# Substitutions in a nanobody modeled against a TlpA family disulfide reductase

The nanobody covers a surface of strands, flanking helices and loops, where nonpolar side chains lie among charged ones. This surface belongs to a TlpA family protein disulfide reductase from Micrococcales. All structures and outcomes are computed rather than measured, so every statement about binding is a prediction from a modeled interface.

Target sequence: MTTDHPGKVVVVNVWASWCGPCRKEAPDLAAASRDTAKTARFVGLNIRDDREAAQAFTRAFKTPYPSIFDPEGKQLVKFSGQLSTTAIPTTLVIDRAGRSAARITGPVDRDTLAALITDTANGK

Starting nanobody (VHH): QVQLQESGGGLVQAGGSLRLSCAVSGISAGSYIAYWYRQAPGKQRELVAIIINPKRTLYADSAKGRFTISRDNTKNTVYLQMDNLKPEDTAVYYCNAWSNGVDYWGQGTQVTVSS

Here is the predicted structure of the unmutated complex.
Amino acid sequence: MTTDHPGKVVVVNVWASWCGPCRKEAPDLAAASRDTAKTARFVGLNIRDDREAAQAFTRAFKTPYPSIFDPEGKQLVKFSGQLSTTAIPTTLVIDRAGRSAARITGPVDRDTLAALITDTANGK
Amino acid sequence: QVQLQESGGGLVQAGGSLRLSCAVSGISAGSYIAYWYRQAPGKQRELVAIIINPKRTLYADSAKGRFTISRDNTKNTVYLQMDNLKPEDTAVYYCNAWSNGVDYWGQGTQVTVSS
Repeated sequence: MTTDHPGKVVVVNVWASWCGPCRKEAPDLAAASRDTAKTARFVGLNIRDDREAAQAFTRAFKTPYPSIFDPEGKQLVKFSGQLSTTAIPTTLVIDRAGRSAARITGPVDRDTLAALITDTANGK
Repeated sequence: QVQLQESGGGLVQAGGSLRLSCAVSGISAGSYIAYWYRQAPGKQRELVAIIINPKRTLYADSAKGRFTISRDNTKNTVYLQMDNLKPEDTAVYYCNAWSNGVDYWGQGTQVTVSS
């Protein structure tokens, strides 16, 4: 008998509004978020940015998930266990147990991320 | 039936502390991602904190350094410790559990911070 929480995945996307590759991946992230909505929940972590610029970015790209404003990157360091100079964009795929199942530096594409989320939900 | 029940709100002076509790029933402890949101009068509901597990927490900028989200799996209860409260923290606070694509919400608990 499985538990009532199989395959719960959290995707954390580290981004900034001034980041060109972040803009490139934004539509793919939105699409992957919708594709995997039953399996994963996305949250953005906005670093080294201005709050108003970050808000304008999420409006422009119609980001379907919330972002946390972390301008000094202090939460990123505590969350990831790495220095605040982590390259952006970075996407973390975290299983229900809180383990970092995957860390992707650079822009992601929709289908690759969705496949990774599915593998993570299945215990890969 | 999944149910979330918040408690621990109330009136407190600025600089004071409160601990909110969210008792969860109907799903197993650790089977959900837990959130705290708040909604002040006339404003949109805003995210306050997320707990995936004890080492993986995130906080809204307004809460960082003052609030701590935690959970007790033996009691299936999620907490929000709120320190150094400010009048701007006045809101109804909601517990949210996300599991298997479904959001579960509590009814909310009022926090009022007087100056």

Residues are numbered sequentially along each chain, without an antibody numbering scheme. In the starting model, the binder's CDR2 and nearby framework cover target V10, V43, I68 and F79, while CDR3 lies against target K8, A40 and R41. Each trial is compared with the parent sequence, the best design up to that point.

## Trial 1: S99R

S99R leaves predicted binding about the same, and the parent sequence is kept. Neither serine nor arginine makes a stable target contact from this CDR3 position, so the added charge appears to have no partner. Binder W98 loses its packing against target K8 at no evident cost.

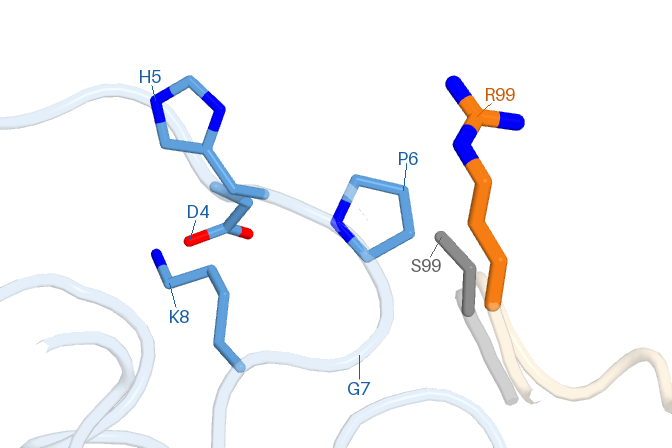
S99R near target D4, H5 and K8, with the old side chain in gray, the new one in orange and target residues in blue. These views use one predicted model apiece and draw its polar contacts as dashes; the description keeps to bonds found in a majority of the models.

## Trial 2: G101W

G101W is strongly disfavored by the calculation and is dropped. The CDR3 glycine only grazes target K8, A37 and K38, and the tryptophan variant cannot be placed with confidence. The loop may pass too close to the target to accommodate a bulky side chain.

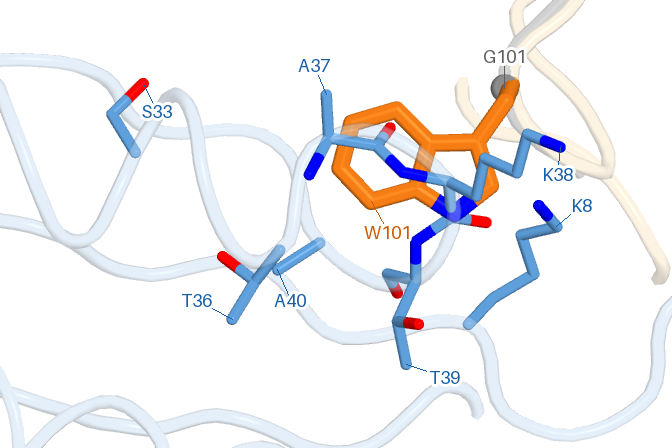
G101W laid onto the earlier design's pose, near target K8, A37 and K38.

## Trial 3: W98Y

W98Y is expected to hurt binding severely, so tryptophan stays. In CDR3, it packs against target K8, A40 and R41, whereas tyrosine yields no reliable model of the complex. The broad indole ring plausibly covers these residues better than a smaller phenol can.

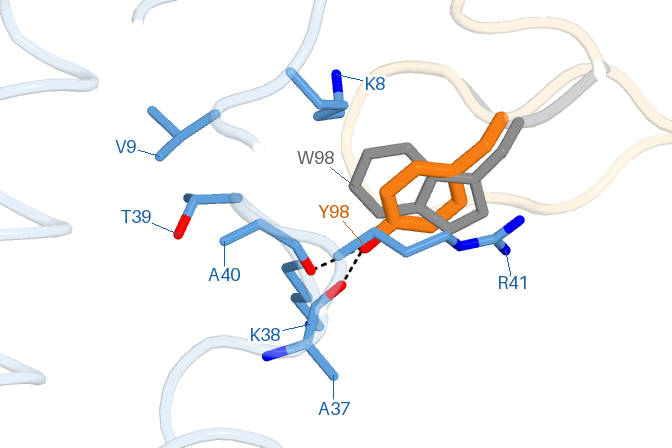
W98Y beside target K8, A40 and R41.

## Trial 4: R56H

The calculation strongly favors R56H, which becomes the parent sequence. The CDR2 arginine packs on target F79 and hydrogen-bonds to target S100 and the backbone of target G98. Histidine keeps only the F79 contact, and the binder shifts on the surface.

Binder I33 now packs on target R41, binder E46 takes over from D61 in the salt bridge with target R51, and the backbone of binder T57 hydrogen-bonds to target K78. Packing of binder Y35 on target R41 and of binder I52 on target F79 is lost. A largely neutral side chain may suit the nonpolar F79 better, although its effect cannot be separated from the shift.

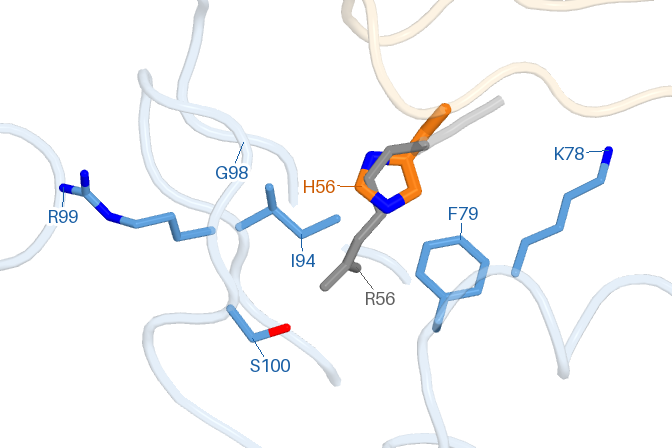
R56H beside target F79, G98 and S100.

## Trial 5: H56M

H56M is expected to help binding and is carried forward. Methionine retains the packing on target F79 and also reaches target I94, suggesting that a flexible, nonpolar chain fits this hydrophobic patch. Elsewhere, binder framework residue Q44 gains contact with target Q55, while binder D61 comes near the like-charged target E72.

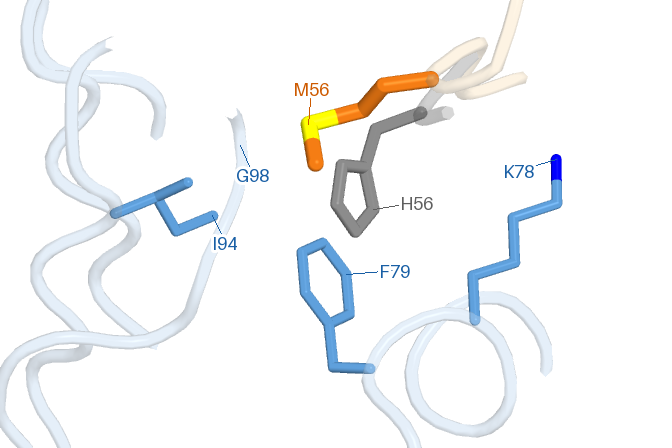
H56M beside target F79 and I94.

## Trial 6: Y35W

Y35W is disfavored by the calculation and is not retained. The CDR1 tyrosine hydrogen-bonds to target R41 and packs on target P66, while tryptophan packs on target R41 and V43. New contacts form with target K8 and I94, but binder Q44 leaves target Q55 and binder E46 loses its salt bridge to target R51. The larger ring may gain local contact at the framework's expense.

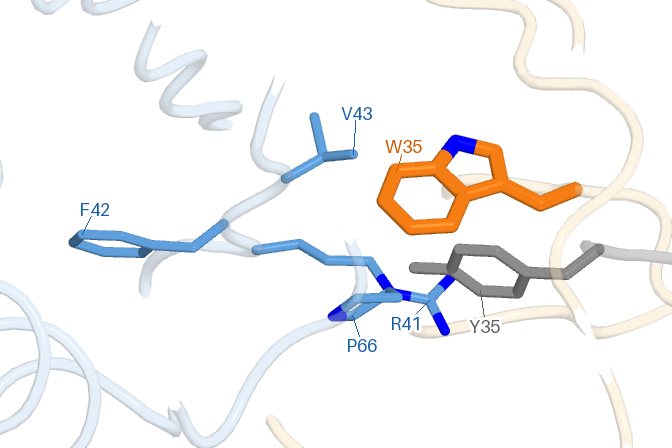
Y35W among target R41, V43 and P66.

## Trial 7: S28T and I33V

Together, S28T and I33V are expected to hurt, and neither is kept. In CDR1, threonine packs on target H5, which serine only brushes, and valine preserves isoleucine's contact with target R41. The salt bridge from binder D103 to target R41 disappears. That loss could explain the decline, but it cannot be assigned to either substitution.

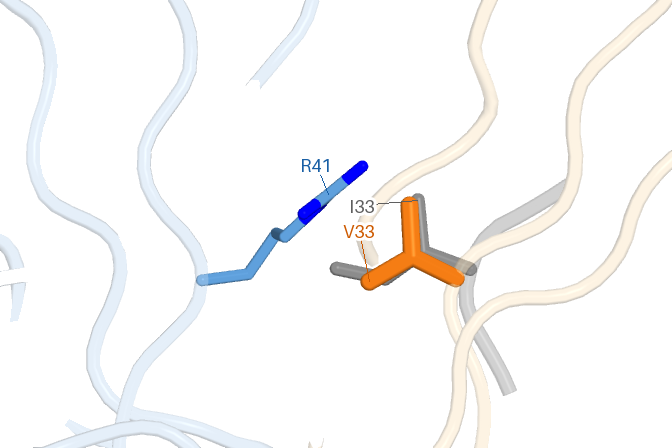
I33V beside target R41.

## Trial 8: Y59L

The calculation disfavors Y59L, leaving the parent sequence in place. This CDR2 position hydrogen-bonds to target Q75 through its backbone, and leucine does the same. Binder Q44 loses contact with target Q55, and binder D61 moves away from target E72. The local contacts do not explain the result, though the aromatic ring may support the binder's own conformation.

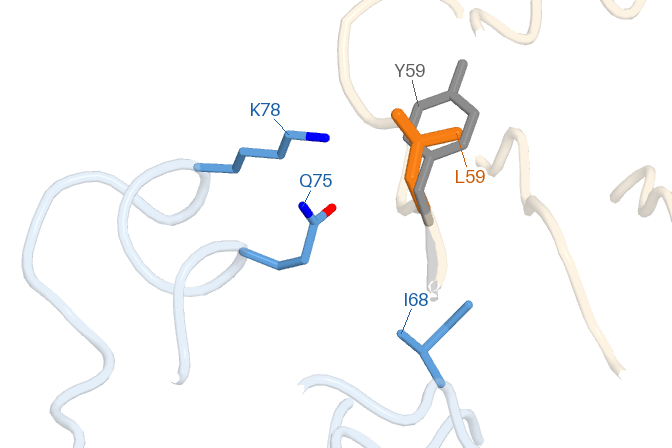
Y59L near target I68, Q75 and K78.

## Trial 9: T57Y

With T57Y, the calculation shows no clear preference, and the parent sequence stands. Both residues use their backbone to hydrogen-bond to target K78, which may explain why this CDR2 position tolerates a much larger side chain. Binder Y37 gains packing on target P66 without a net benefit.

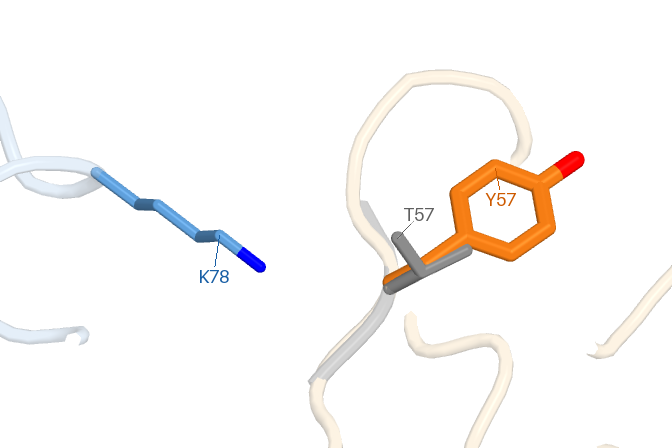
T57Y beside target K78.

## Trial 10: I52V and L58V

The pair I52V and L58V is strongly disfavored and is discarded. In the parent's CDR2, I52 packs on target V10, and L58 on target I68 and F79. With two valines, no dependable binding arrangement emerges. Shortening both side chains probably leaves the hydrophobic center underfilled, although their separate contributions are unknown.

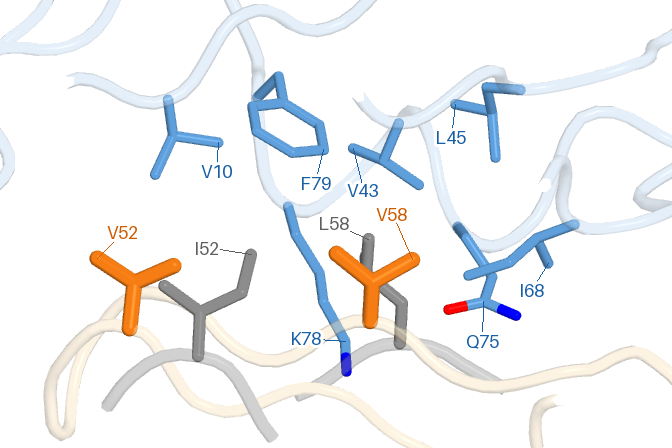
I52V and L58V near target V10, I68 and F79.

## Trial 11: D103H

D103H is expected to weaken binding sharply, so aspartate remains. Its salt bridge from CDR3 to target R41 becomes a hydrogen bond with histidine. Added packing of binder L58 on target L45 and binder K64 on target Q75 does not compensate. The comparison suggests that the arginine needs a negatively charged partner here, beyond a simple hydrogen bond.

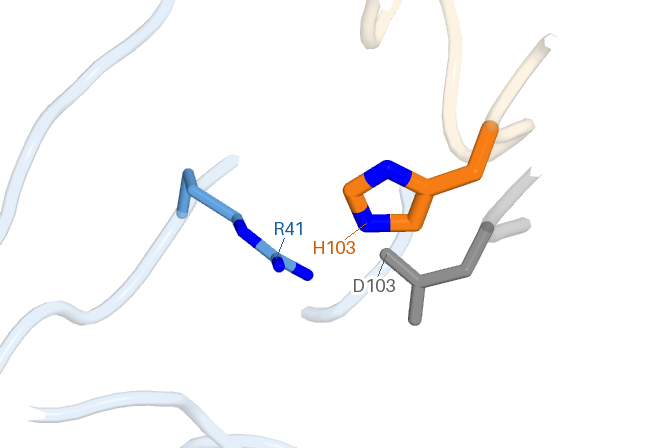
D103H beside target R41.

## Trial 12: A29S

A29S is disfavored by the calculation and is set aside. Neither residue has a persistent target contact from this CDR1 position, although the distant contact between binder Q44 and target Q55 is lost. The contacts offer no direct explanation, and an effect on loop shape is only a possibility.

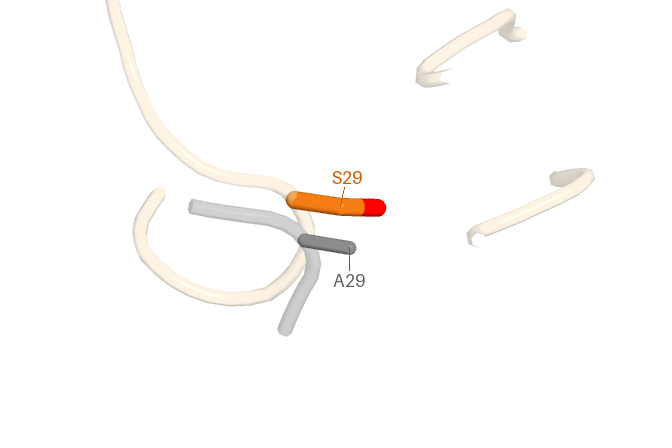
A29S, with no target residue close enough to be drawn.

## Trial 13: S31R

A large loss in predicted binding follows S31R, and the parent sequence is unchanged. The CDR1 serine lightly touches target H5, while arginine makes only glancing contact with target P6 and K8. Binder K64 gains packing on target Q75, and binder Q44 loses it on target Q55. A long cationic side chain may be poorly suited to the neighborhood of the target lysine.

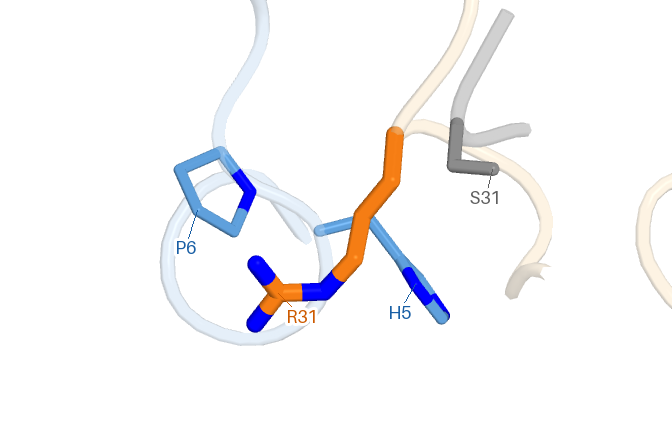
S31R near target H5 and P6.

## Trial 14: Y35R

The calculation strongly disfavors Y35R, which is dropped. Tyrosine contacts target R41 and P66, but the arginine variant has no trustworthy modeled position on the target. Like tryptophan, arginine may be difficult to fit here, and it would also put a positive charge beside target R41.

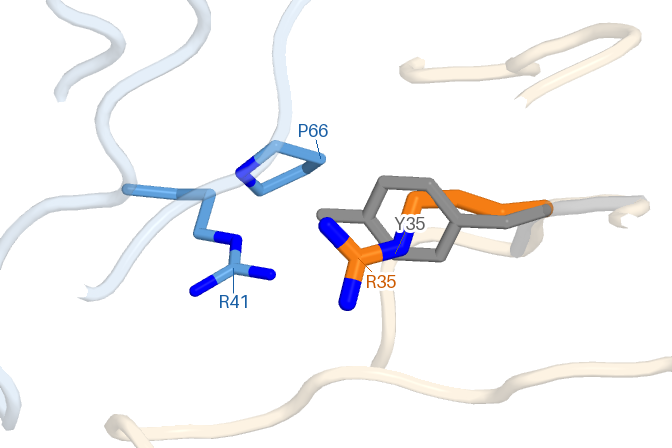
Y35R laid onto the earlier design's pose, near target R41 and P66.

## Trial 15: Y59M

Y59M is expected to hurt and is not adopted. As with leucine, the backbone hydrogen bond to target Q75 survives, while binder Q44 loses contact with target Q55. Two aliphatic replacements now fare worse than tyrosine, consistent with an indirect role for the ring that the target contacts do not reveal.

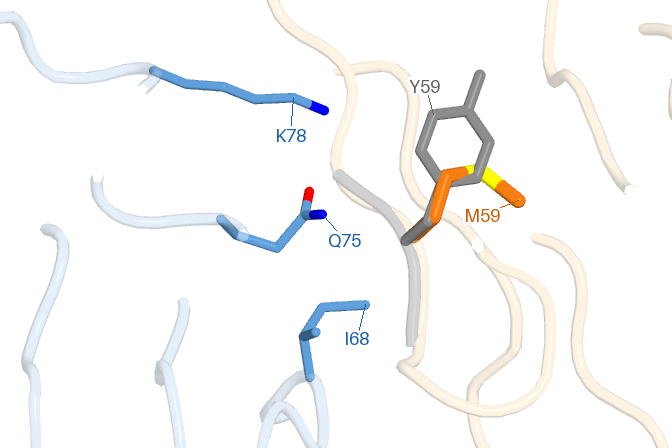
Y59M near target I68, Q75 and K78.

## Trial 16: W98Y

Applied to the current parent sequence, W98Y is strongly disfavored and is again discarded. Tryptophan packs on target A37, A40 and R41. Tyrosine keeps the R41 packing but exchanges the other two contacts for hydrogen bonds to the backbone of those alanines. Binder Q44 also leaves target Q55. These polar bonds apparently cannot replace the indole's broad packing.

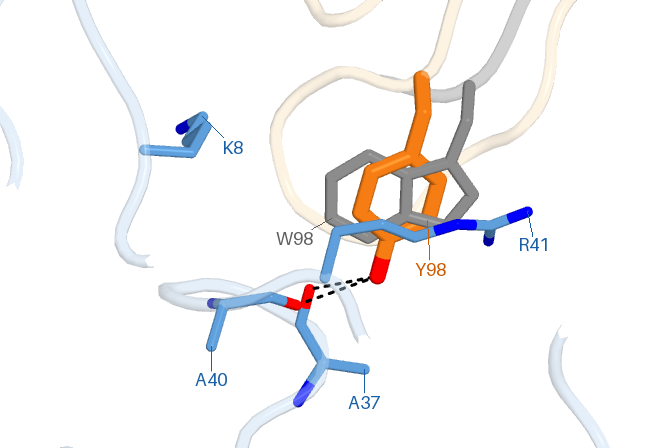
W98Y beside target A37, A40 and R41.

## Trial 17: Y35W and G101V

Combining Y35W with G101V is expected to hurt greatly, and both are dropped. Tryptophan packs on target R41 without tyrosine's hydrogen bond or its contact with target P66. Binder G101 shares a backbone hydrogen bond with target A37, whereas valine merely grazes target K38. Framework contacts with target Q55, R51 and F69 vanish, though binder K64 gains a salt bridge to target D70.

The decline exceeds that for Y35W alone, which suggests that valine adds to the cost, perhaps by disrupting the close backbone approach that glycine allows.

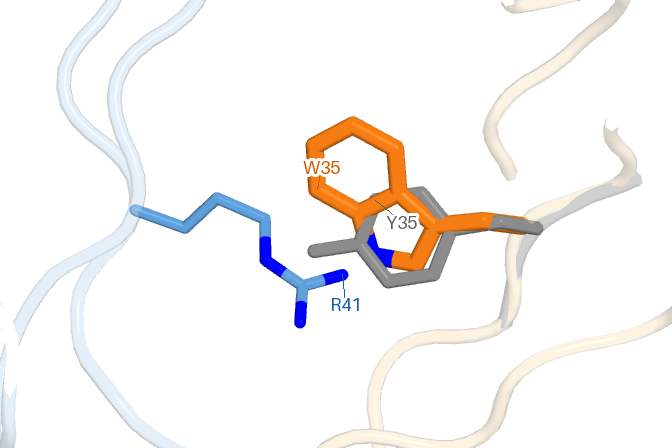
Y35W beside target R41, with the old binder laid onto the new pose.

## Trial 18: A29G and Y35T

The calculation favors A29G with Y35T, and the pair enters the parent sequence. Position 29 still has no stable target contact, and threonine gives up tyrosine's contacts with target R41 and P66. Binder I33 gains packing on target K8 and binder Y37 on target P66, while binder I50 loses it on target I68. A smaller residue at 35 may let its neighbors settle, or glycine may relax CDR1. Neither substitution is tested alone.

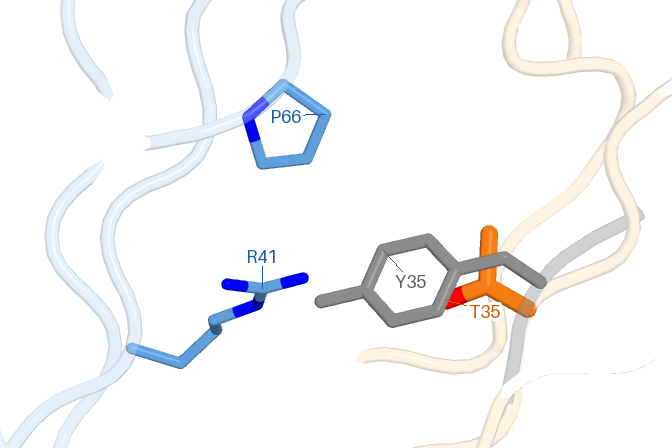
Y35T near target R41 and P66.

## Trial 19: I50Y

I50Y is expected to hurt, so isoleucine is retained. This CDR2 residue only skims target V43 and I68, whereas tyrosine packs on V43. The firmer contact does not explain the decline, although a large ring with a polar hydroxyl may fit poorly at this nonpolar site.

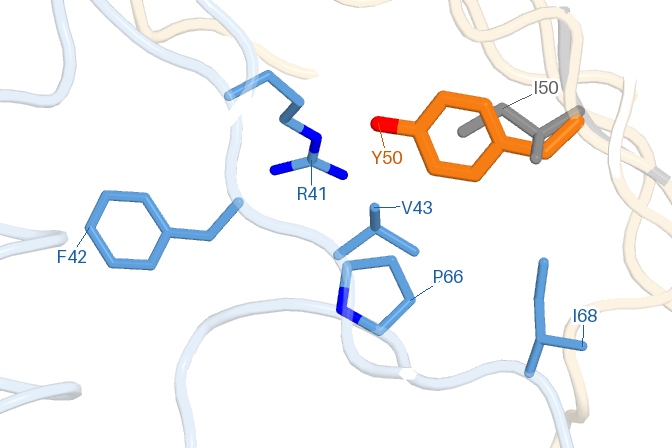
I50Y near target V43 and I68.

## The final design and what the predictions favor

The best design is the one from trial 18, which differs from the start by A29G, Y35T and R56M. It is strongly favored over the starting nanobody, and its interface is modeled with confidence.

Final sequence: QVQLQESGGGLVQAGGSLRLSCAVSGISGGSYIATWYRQAPGKQRELVAIIINPKMTLYADSAKGRFTISRDNTKNTVYLQMDNLKPEDTAVYYCNAWSNGVDYWGQGTQVTVSS

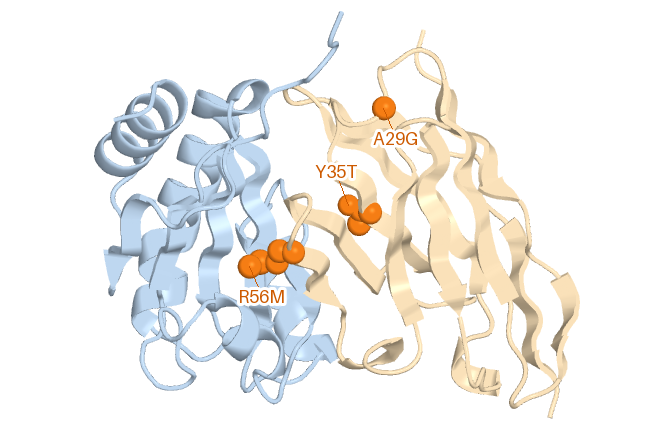
The final complex, with the target in pale blue, the binder in pale orange and side chains that differ from the start as orange spheres.

The predictions favor nonpolar coverage of target V10, I68 and F79 by binder I52, L58 and M56. At position 56, methionine is preferred to histidine, and histidine to arginine. Around target R41, they favor the broad ring of binder W98 and the negative charge of binder D103. Glycine suits binder position 101, whose backbone meets that of target A37.

The binder's framework extends the modeled interface: Y37 and L47 pack on target P66, Q44 contacts target Q55 and R59, and E46 and K64 form salt bridges with target R51 and E72, respectively. These framework positions are not varied. Binder positions 57 and 59 contribute backbone hydrogen bonds to target K78 and Q75, with tyrosine tolerated at 57 and preferred at 59. Threonine at binder position 35 is supported only in combination with G29.

In the binder, the predictions argue against shortening I52 and L58 together, neutralizing D103, replacing W98 with tyrosine, placing arginine at 31 or 35, and adding bulk at 35, 50 or 101.